# Edits to a minibinder against a bacterial YdhG-like domain-containing protein

The target is a bacterial YdhG-like domain-containing protein.

Target sequence: MAKAKRARTTGSNPASIDAYLATVTGERCVALDRLRKAIKSIVPGAVECISYGMPAFRVDGRVVAGFLATAKGCSYYPFSGSTLAALAADLDGYKQTPGSLHFDPEAPLPLRLVRKLIKTRLAE

Starting binder sequence: NYSHLKRQKAVAKRLVKKYGLPKEMVEPVALLYTILYDKYSGLGAEEENKIFEIPINYLRKMLKELGPEGEEAFEELEEEVKRLAQ

Predicted structure:
């Protein structure tokens, strides 16, 4: 997007995940697009959205996953304070908070792990 | 460095109660804690494109729309997270 539009749009969200990813450079964009595709393959009915200003996925009216590019890599958000804790054994070695999981774009989250993250969140 | 992981929801509940905010704000404030922590710990978005700041600004606007108490809650949360992330 043009710099002038960003300067005029205080509080503006990206219009879509596509619009968000268009502003992300390098390996982070590739990694996040791969994550997006993985989520859609796991839950084909998931609806892409922007929630709280960030890329997200809604299933049955609930936001169940989201992601951001960060200064040091990529982040995943289950929109839950309990999903990551429930998967602690599977997440050993990842930097995380109760609500965020961080990963290097050159080491994308494996599909099996993304499936566990999504299914655990959906079962809540 | 994850000792604060247990604090996220507790801090959100405390601030929502302290400032008389709707209890529905507990989840947005907890998310705000997480994203601010990522910012101040050096895991946040690049400053030049400000992409990571968009969710912070959105959540701050949600709090601001609740009135001065929401702005005070944001300021207190940000100060607390800055301290914890250093």
């Amino acid at each position: 997007m043009a710099k002038a539009k960003r300067a005029r749009t205080t509080g503006s969200n990206p219009a879509s995940i596509d619009a968000y990813l268009a502003t992300v450079t390098g390996e982070r964009c590739v990694a996040l697009d791969r994550l997006r595709k993985a989520i859609k393959s796991i839950v084909p009915g998931a609806v892409e959205c922007i929630s709280y200003g960030m890329p997200a996925f809604r299933v049955d009216g609930r936001v169940v996953a989201g992601f951001l590019a960060t200064a040091k890599g990529c982040s995943y958000y289950p929109f839950s304070g309990s999903t990551l804790a429930a998967l602690a054994a599977d997440l050993d070695g990842y930097k995380q908070t109760p609500g965020s999981l961080h990963f290097d774009p050159e080491a994308p989250l494996p599909l099996r792990l993304v499936r566990k993250l999504i299914k655990t969140r959906l079962a809540e | 460095n994850y000792s604060h992981l247990k604090r996220q929801k507790a801090v959100a509940k405390r601030l929502v109660k302290k400032y008389g905010l709707p209890k529905e704000m507990v989840e947005p404030v907890a998310l705000l804690y997480t994203i601010l922590y990522d910012k101040y710990s050096g895991l946040g978005a690049e400053e030049e494109n400000k992409i990571f700041e968009i969710p912070i600004n959105y959540l701050r606007k949600m709090l601001k729309e609740l009135g001065p108490e929401g702005e005070e809650a944001f300021e207190e949360l940000e100060e607390e997270v800055k301290r914890l992330a250093q």

All structures and outcomes described here are computed predictions, not experimental measurements.

## L59Y

L59Y is computed to be unfavorable relative to the starting design, which serves as the first parent. Binder Leu59, in helix 3, rests against target Tyr52. The mutant cannot be placed reliably on the target, possibly because a larger, hydroxyl-bearing ring fits poorly beside that tyrosine.

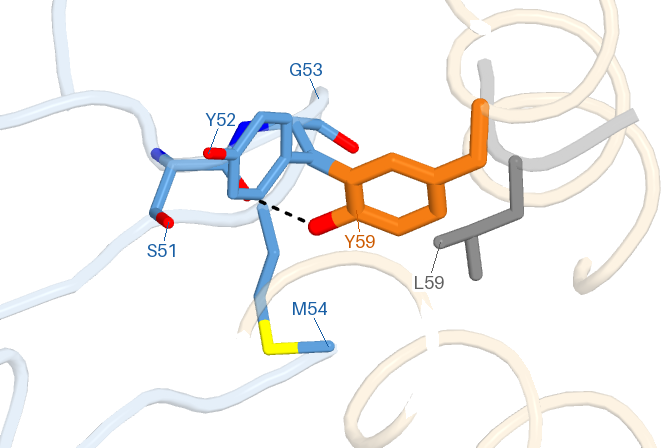
L59Y near target Tyr52 and Met54, with the old side chain gray, the new one orange and target residues blue. Only one of the repeated predictions is pictured each time, with dashes for its possible hydrogen bonds; the text goes by what most predictions agree on, which may be fewer bonds.

## Y2N/I51Y

The Y2N/I51Y mutant is computed to be favorable and becomes the parent. Binder Asn2 gives up the contact of Tyr2 with target Gln96. In the loop before helix 3, binder Ile51 touches target Tyr20, whereas Tyr51 lies against target Arg28, Ala69, Thr70 and Ala71 and hydrogen-bonds to the arginine. This broader footprint probably explains the gain, although neither edit is tested alone.

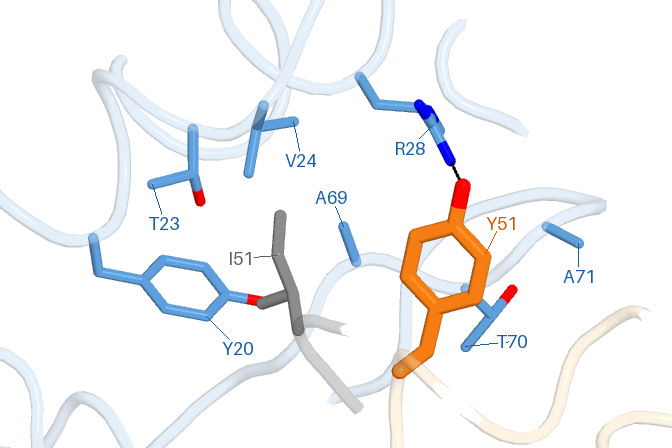
I51Y with target Tyr20, Arg28 and Ala69 to Ala71.

## E53Q/L59H

Combining E53Q with L59H is computed to be strongly unfavorable. In the parent, Glu53 has no persistent partner on the target, while Leu59 meets target Tyr52. The mutant yields no dependable complex. Putting a polar ring in place of leucine is a plausible cause, consistent with L59Y, but E53Q may contribute.

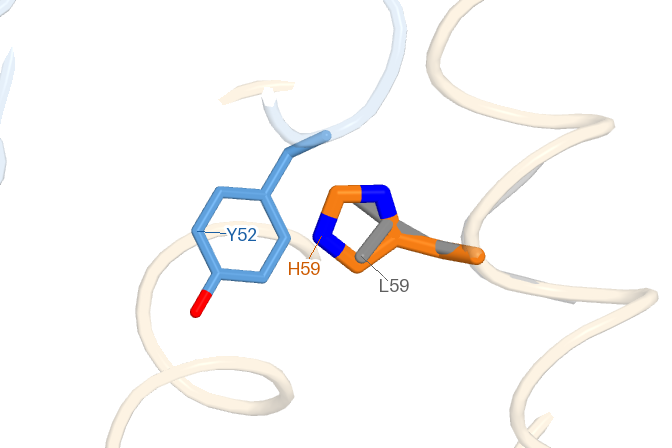
L59H beside target Tyr52.

## D38P/E48K

D38P/E48K is computed to be highly unfavorable. Binder Asp38, in helix 2, hydrogen-bonds to target Tyr77, Thr97, Ser100 and His102, and binder loop residue Glu48 touches target Ala71. The mutant's placement is uncertain. Proline cannot make these bonds and tends to disrupt helices, though the charge reversal at position 48 could also matter.

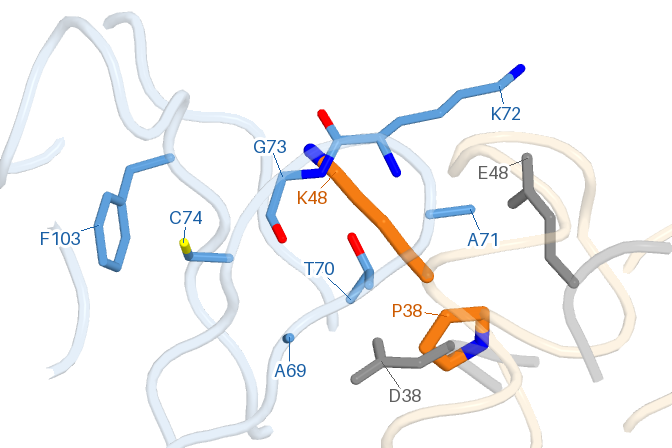
D38P/E48K laid onto the parent's pose, near target Ala69 to Cys74 and Phe103.

## T34Y/Y58F

The effect of T34Y/Y58F is computed to be unfavorable. Binder Thr34, in helix 2, fits against target Tyr77, Gly99 and Ser100, while binder Tyr58, in helix 3, meets target Asn13 and Tyr52. With no reliable model of the mutant complex, crowding at position 34 cannot be distinguished from loss of the hydroxyl at 58.

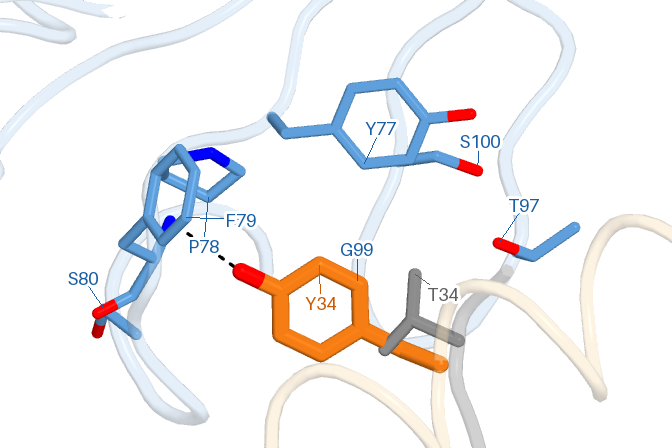
T34Y among target Tyr77, Phe79, Gly99 and Ser100.

## E48W/F52H

Together, E48W and F52H are computed to be unfavorable. Both binder loop positions keep their partners: target Ala71 for Trp48, and target Leu68 and Thr70 for His52. Nearby binder Tyr51, however, loses its hydrogen bond to target Arg28 and its packing against Arg28 and Ala71. The cost may therefore be partly indirect.

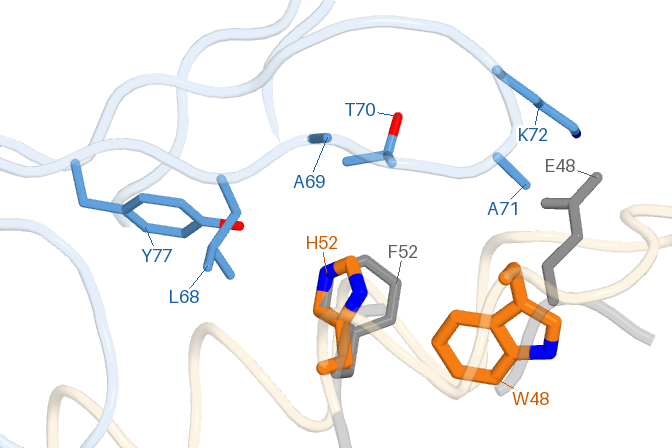
E48W and F52H along target Leu68 to Lys72.

## F52R

F52R alone is computed to be strongly unfavorable. Binder Phe52 covers target Leu68 and Thr70, and the arginine mutant has no well-defined binding mode. This patch seems to prefer a nonpolar side chain, which would also fit the result with histidine.

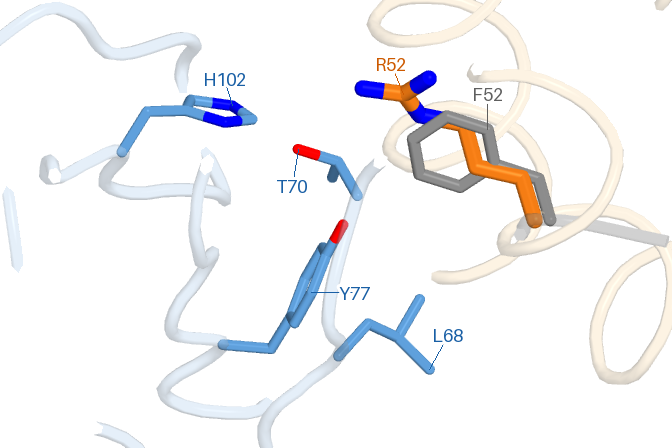
F52R with target Leu68, Thr70, Tyr77 and His102.

## L43Y

L43Y is computed to be strongly favorable and is carried forward. In the loop after helix 2, the parent's Leu43 contacts only target His102. Tyr43 retains that contact and also reaches target Thr70 and Lys72. The longer, flat side chain probably bridges the target's strand and the neighboring loop better than leucine can.

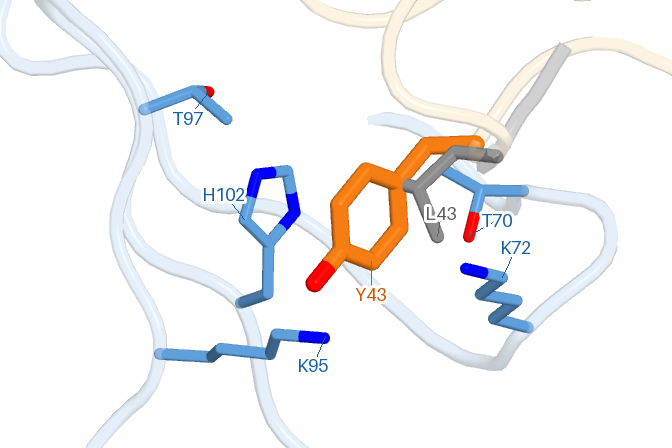
L43Y with target Thr70, Lys72 and His102.

## H4V/L5M/L59M

Computed to be favorable, H4V/L5M/L59M becomes the parent. In binder helix 1, Val4 stays on target Pro98, while position 5 shifts from Pro98 to target Thr97. Binder Met59 keeps the contact with target Tyr52, suggesting that a flexible nonpolar chain is accepted here. Binder Ile54 and Pro55 also gain contacts with target Gly11 and Met54, respectively. No single edit can be credited.

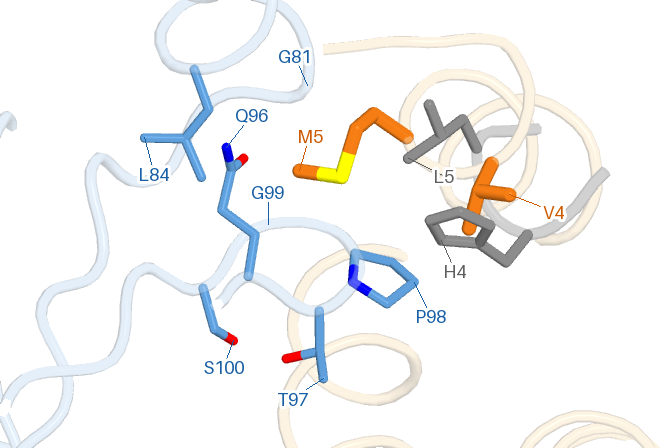
H4V and L5M near target Gln96, Thr97 and Pro98.

## K50I

The K50I mutant is computed to be unfavorable. Binder loop residue Lys50 makes no lasting contact, whereas Ile50 reaches target Thr10. Elsewhere, binder Gln8 leaves target Pro98, binder Thr34 loses its hydrogen bond to that proline's backbone, and binder Tyr43 leaves target Thr70. These losses appear to outweigh the new contact.

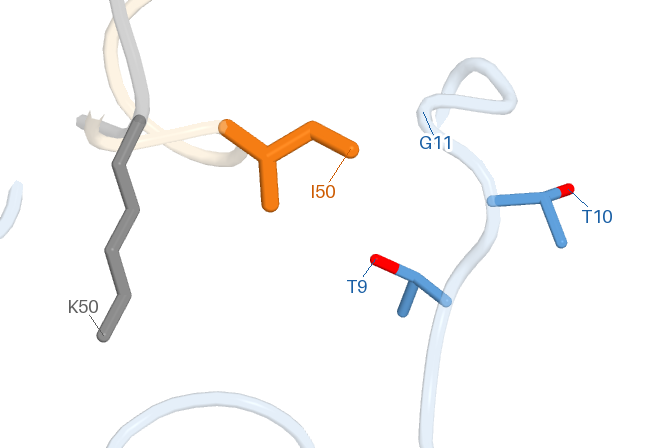
K50I beside target Thr9, Thr10 and Gly11.

## M5L/Y43S/M62L

M5L/Y43S/M62L is computed to be unfavorable by a wide margin. The parent's Tyr43 contacts target Thr70, Lys72 and His102 and shares a backbone hydrogen bond with target Ala71; Ser43 merely grazes Lys72. Binder position 5 moves from target Thr97 back to Pro98, and binder position 62 stays on target Tyr52. Binder Ile35 and Pro55 both lose their packing against target Met54. Removing the ring is a likely contributor, but its effect is not isolated.

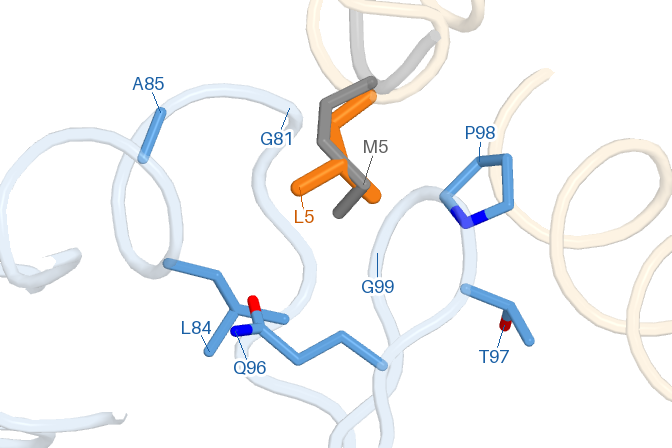
M5L near target Gln96, Thr97 and Pro98.

## Q8P/S41A

The pair Q8P/S41A is computed to be favorable, and both edits are retained. Binder Pro8, in helix 1, sits against target Pro98 as Gln8 does. Binder Ala41, in helix 2, only brushes target Lys72 and Thr97, like Ser41. The contacts do not explain the gain.

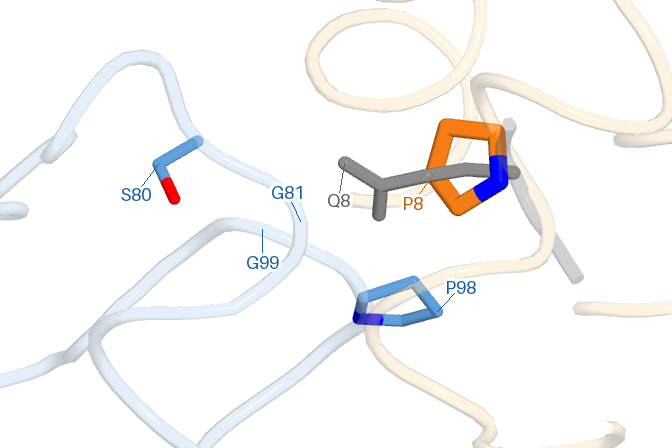
Q8P near target Ser80, Gly81, Pro98 and Gly99.

## M5N/Y43A

M5N/Y43A is computed to be roughly neutral, so the parent stays. Binder Ala43 loses all the target contacts of Tyr43. Meanwhile, binder Met5, which touches target Pro98 in this parent, gives way to an asparagine that meets target Gly81 and Leu84 and hydrogen-bonds to target Gln96 and the Gly99 backbone. Binder Thr34, Asp38 and Glu48 gain interactions with target Ser100, His102 and Ala71, respectively. These gains may offset the missing ring.

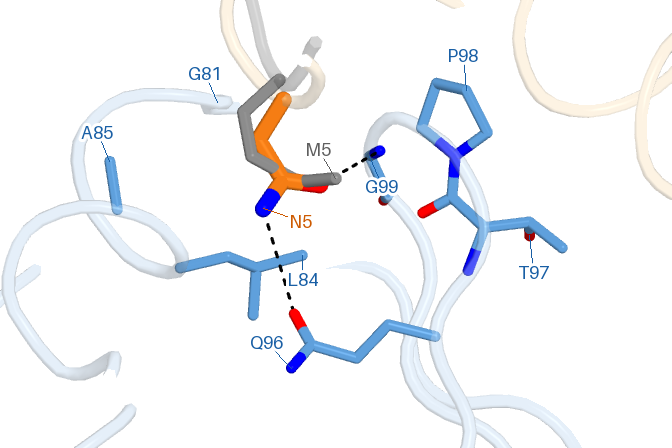
M5N among target Gly81, Leu84, Gln96, Pro98 and Gly99.

## Y37R/P55T

The outcome of Y37R/P55T is computed to be strongly unfavorable. Binder Tyr37, in helix 2, lies on target Thr97 and Pro98, whereas Arg37 finds no stable partner. Binder Tyr33 and Thr34 also lose their interactions with Pro98, and binder Asp38 its bond to Thr97.

In helix 3, binder Thr55 replaces proline's light contacts with a hydrogen bond to the target Gly53 backbone. Binder Thr34, Asp38 and Ala41 gain interactions with target Ser100, His102 and Lys72, respectively. These additions apparently fail to compensate for loosening the hold on the target's Pro98 loop, although either edit could be responsible.

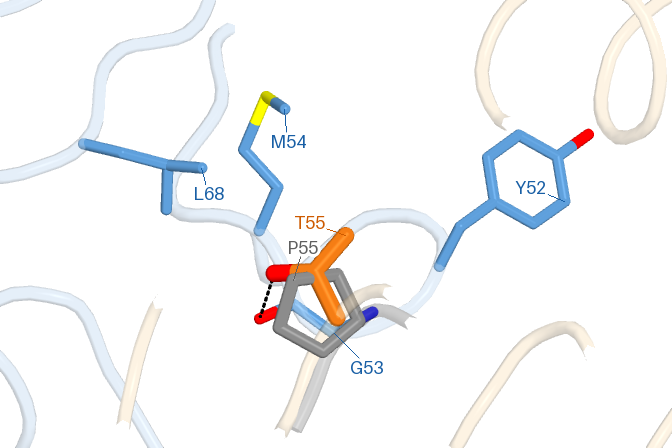
P55T with target Tyr52, Gly53, Met54 and Leu68.

## D38E/Y51F

D38E/Y51F is computed to make little difference and is not adopted. Binder Glu38 keeps the hydrogen bonds to target Tyr77 and Ser100, trades target Thr97 for Ser75, and lies against target His102. Binder Phe51 preserves the packing of Tyr51 without the hydrogen bond to target Arg28. Unless the edits offset each other, the carboxylate at 38 and the ring at 51 seem to be the important features.

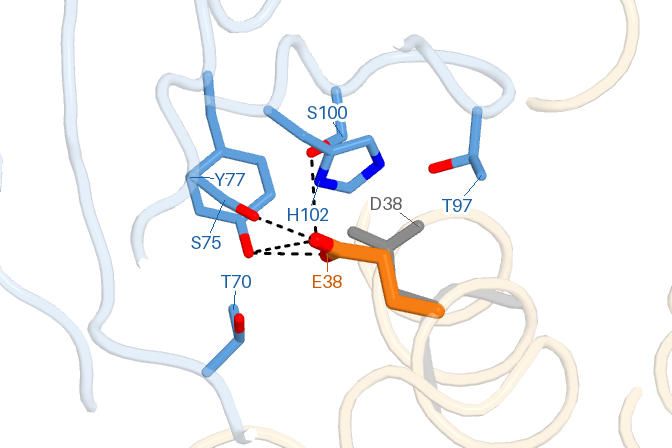
D38E with target Ser75, Tyr77, Thr97, Ser100 and His102.

## Y43N/Y51M/I54H

The Y43N/Y51M/I54H mutant is computed to be unfavorable. Of the contacts made by binder Tyr43, Asn43 keeps only a faint one with target Lys72. Binder Met51 holds target Thr70 and Ala71 but loses Arg28 and Ala69. In helix 3, binder Ile54 touches target Gly11, Pro14 and Gly53, whereas His54 lies along target Ser12 to Pro14 and hydrogen-bonds to the Ser12 backbone. That bond probably cannot make up for removing both aromatic rings.

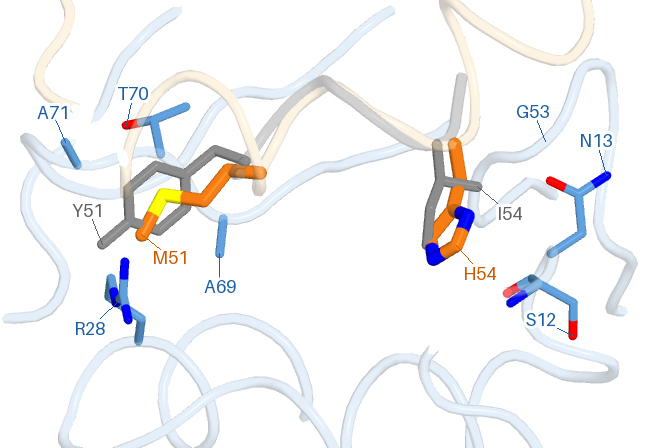
I54H and Y51M with target Ser12, Asn13, Arg28, Thr70 and Ala71.

## Y2N/H4V/L5M/Q8P/S41A/L43Y/I51Y/L59M

The best design overall carries these retained edits and is computed to be far more favorable than the start, with a confidently predicted interface.

Final binder sequence: NNSVMKRPKAVAKRLVKKYGLPKEMVEPVALLYTILYDKYAGYGAEEENKYFEIPINYMRKMLKELGPEGEEAFEELEEEVKRLAQ

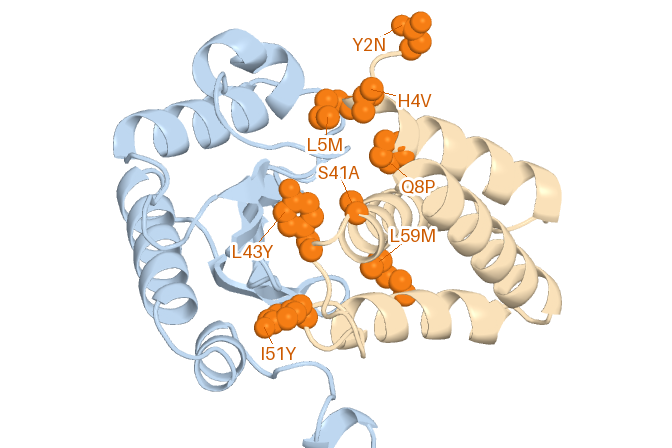
The final complex, with the target pale blue, the binder pale orange and side chains that differ from the start as orange spheres.

The predictions favor aromatic residues in the binder loop that faces target Leu68 to Lys72. Tyr43, which also reaches target His102, gives the clearest single gain, although its removal is tolerated alongside M5N. Position 51 appears to suit tyrosine or phenylalanine against target Arg28, and position 52 suits phenylalanine over target Leu68.

In binder helix 2, the models favor a carboxylate at 38 for the hydroxyls of target Tyr77 and Ser100, with compact Thr34 and aromatic Tyr33 and Tyr37 against the target's Pro98 loop. Binder Met5 and Pro8 add nonpolar contact with the same proline. Target Tyr52 is surrounded by largely hydrophobic binder residues, including Leu31, Tyr58, Met62 and leucine or methionine at 59.

The predictions argue directly against arginine at binder position 52, tyrosine at 59 and isoleucine at 50. Proline at 38, arginine at 37, tyrosine at 34 and histidine at 52 or 59 are also suspect, though they appear only in combined edits. Overall, the predictions favor adding contacts while preserving the hold on target Arg28, Thr70 and Pro98.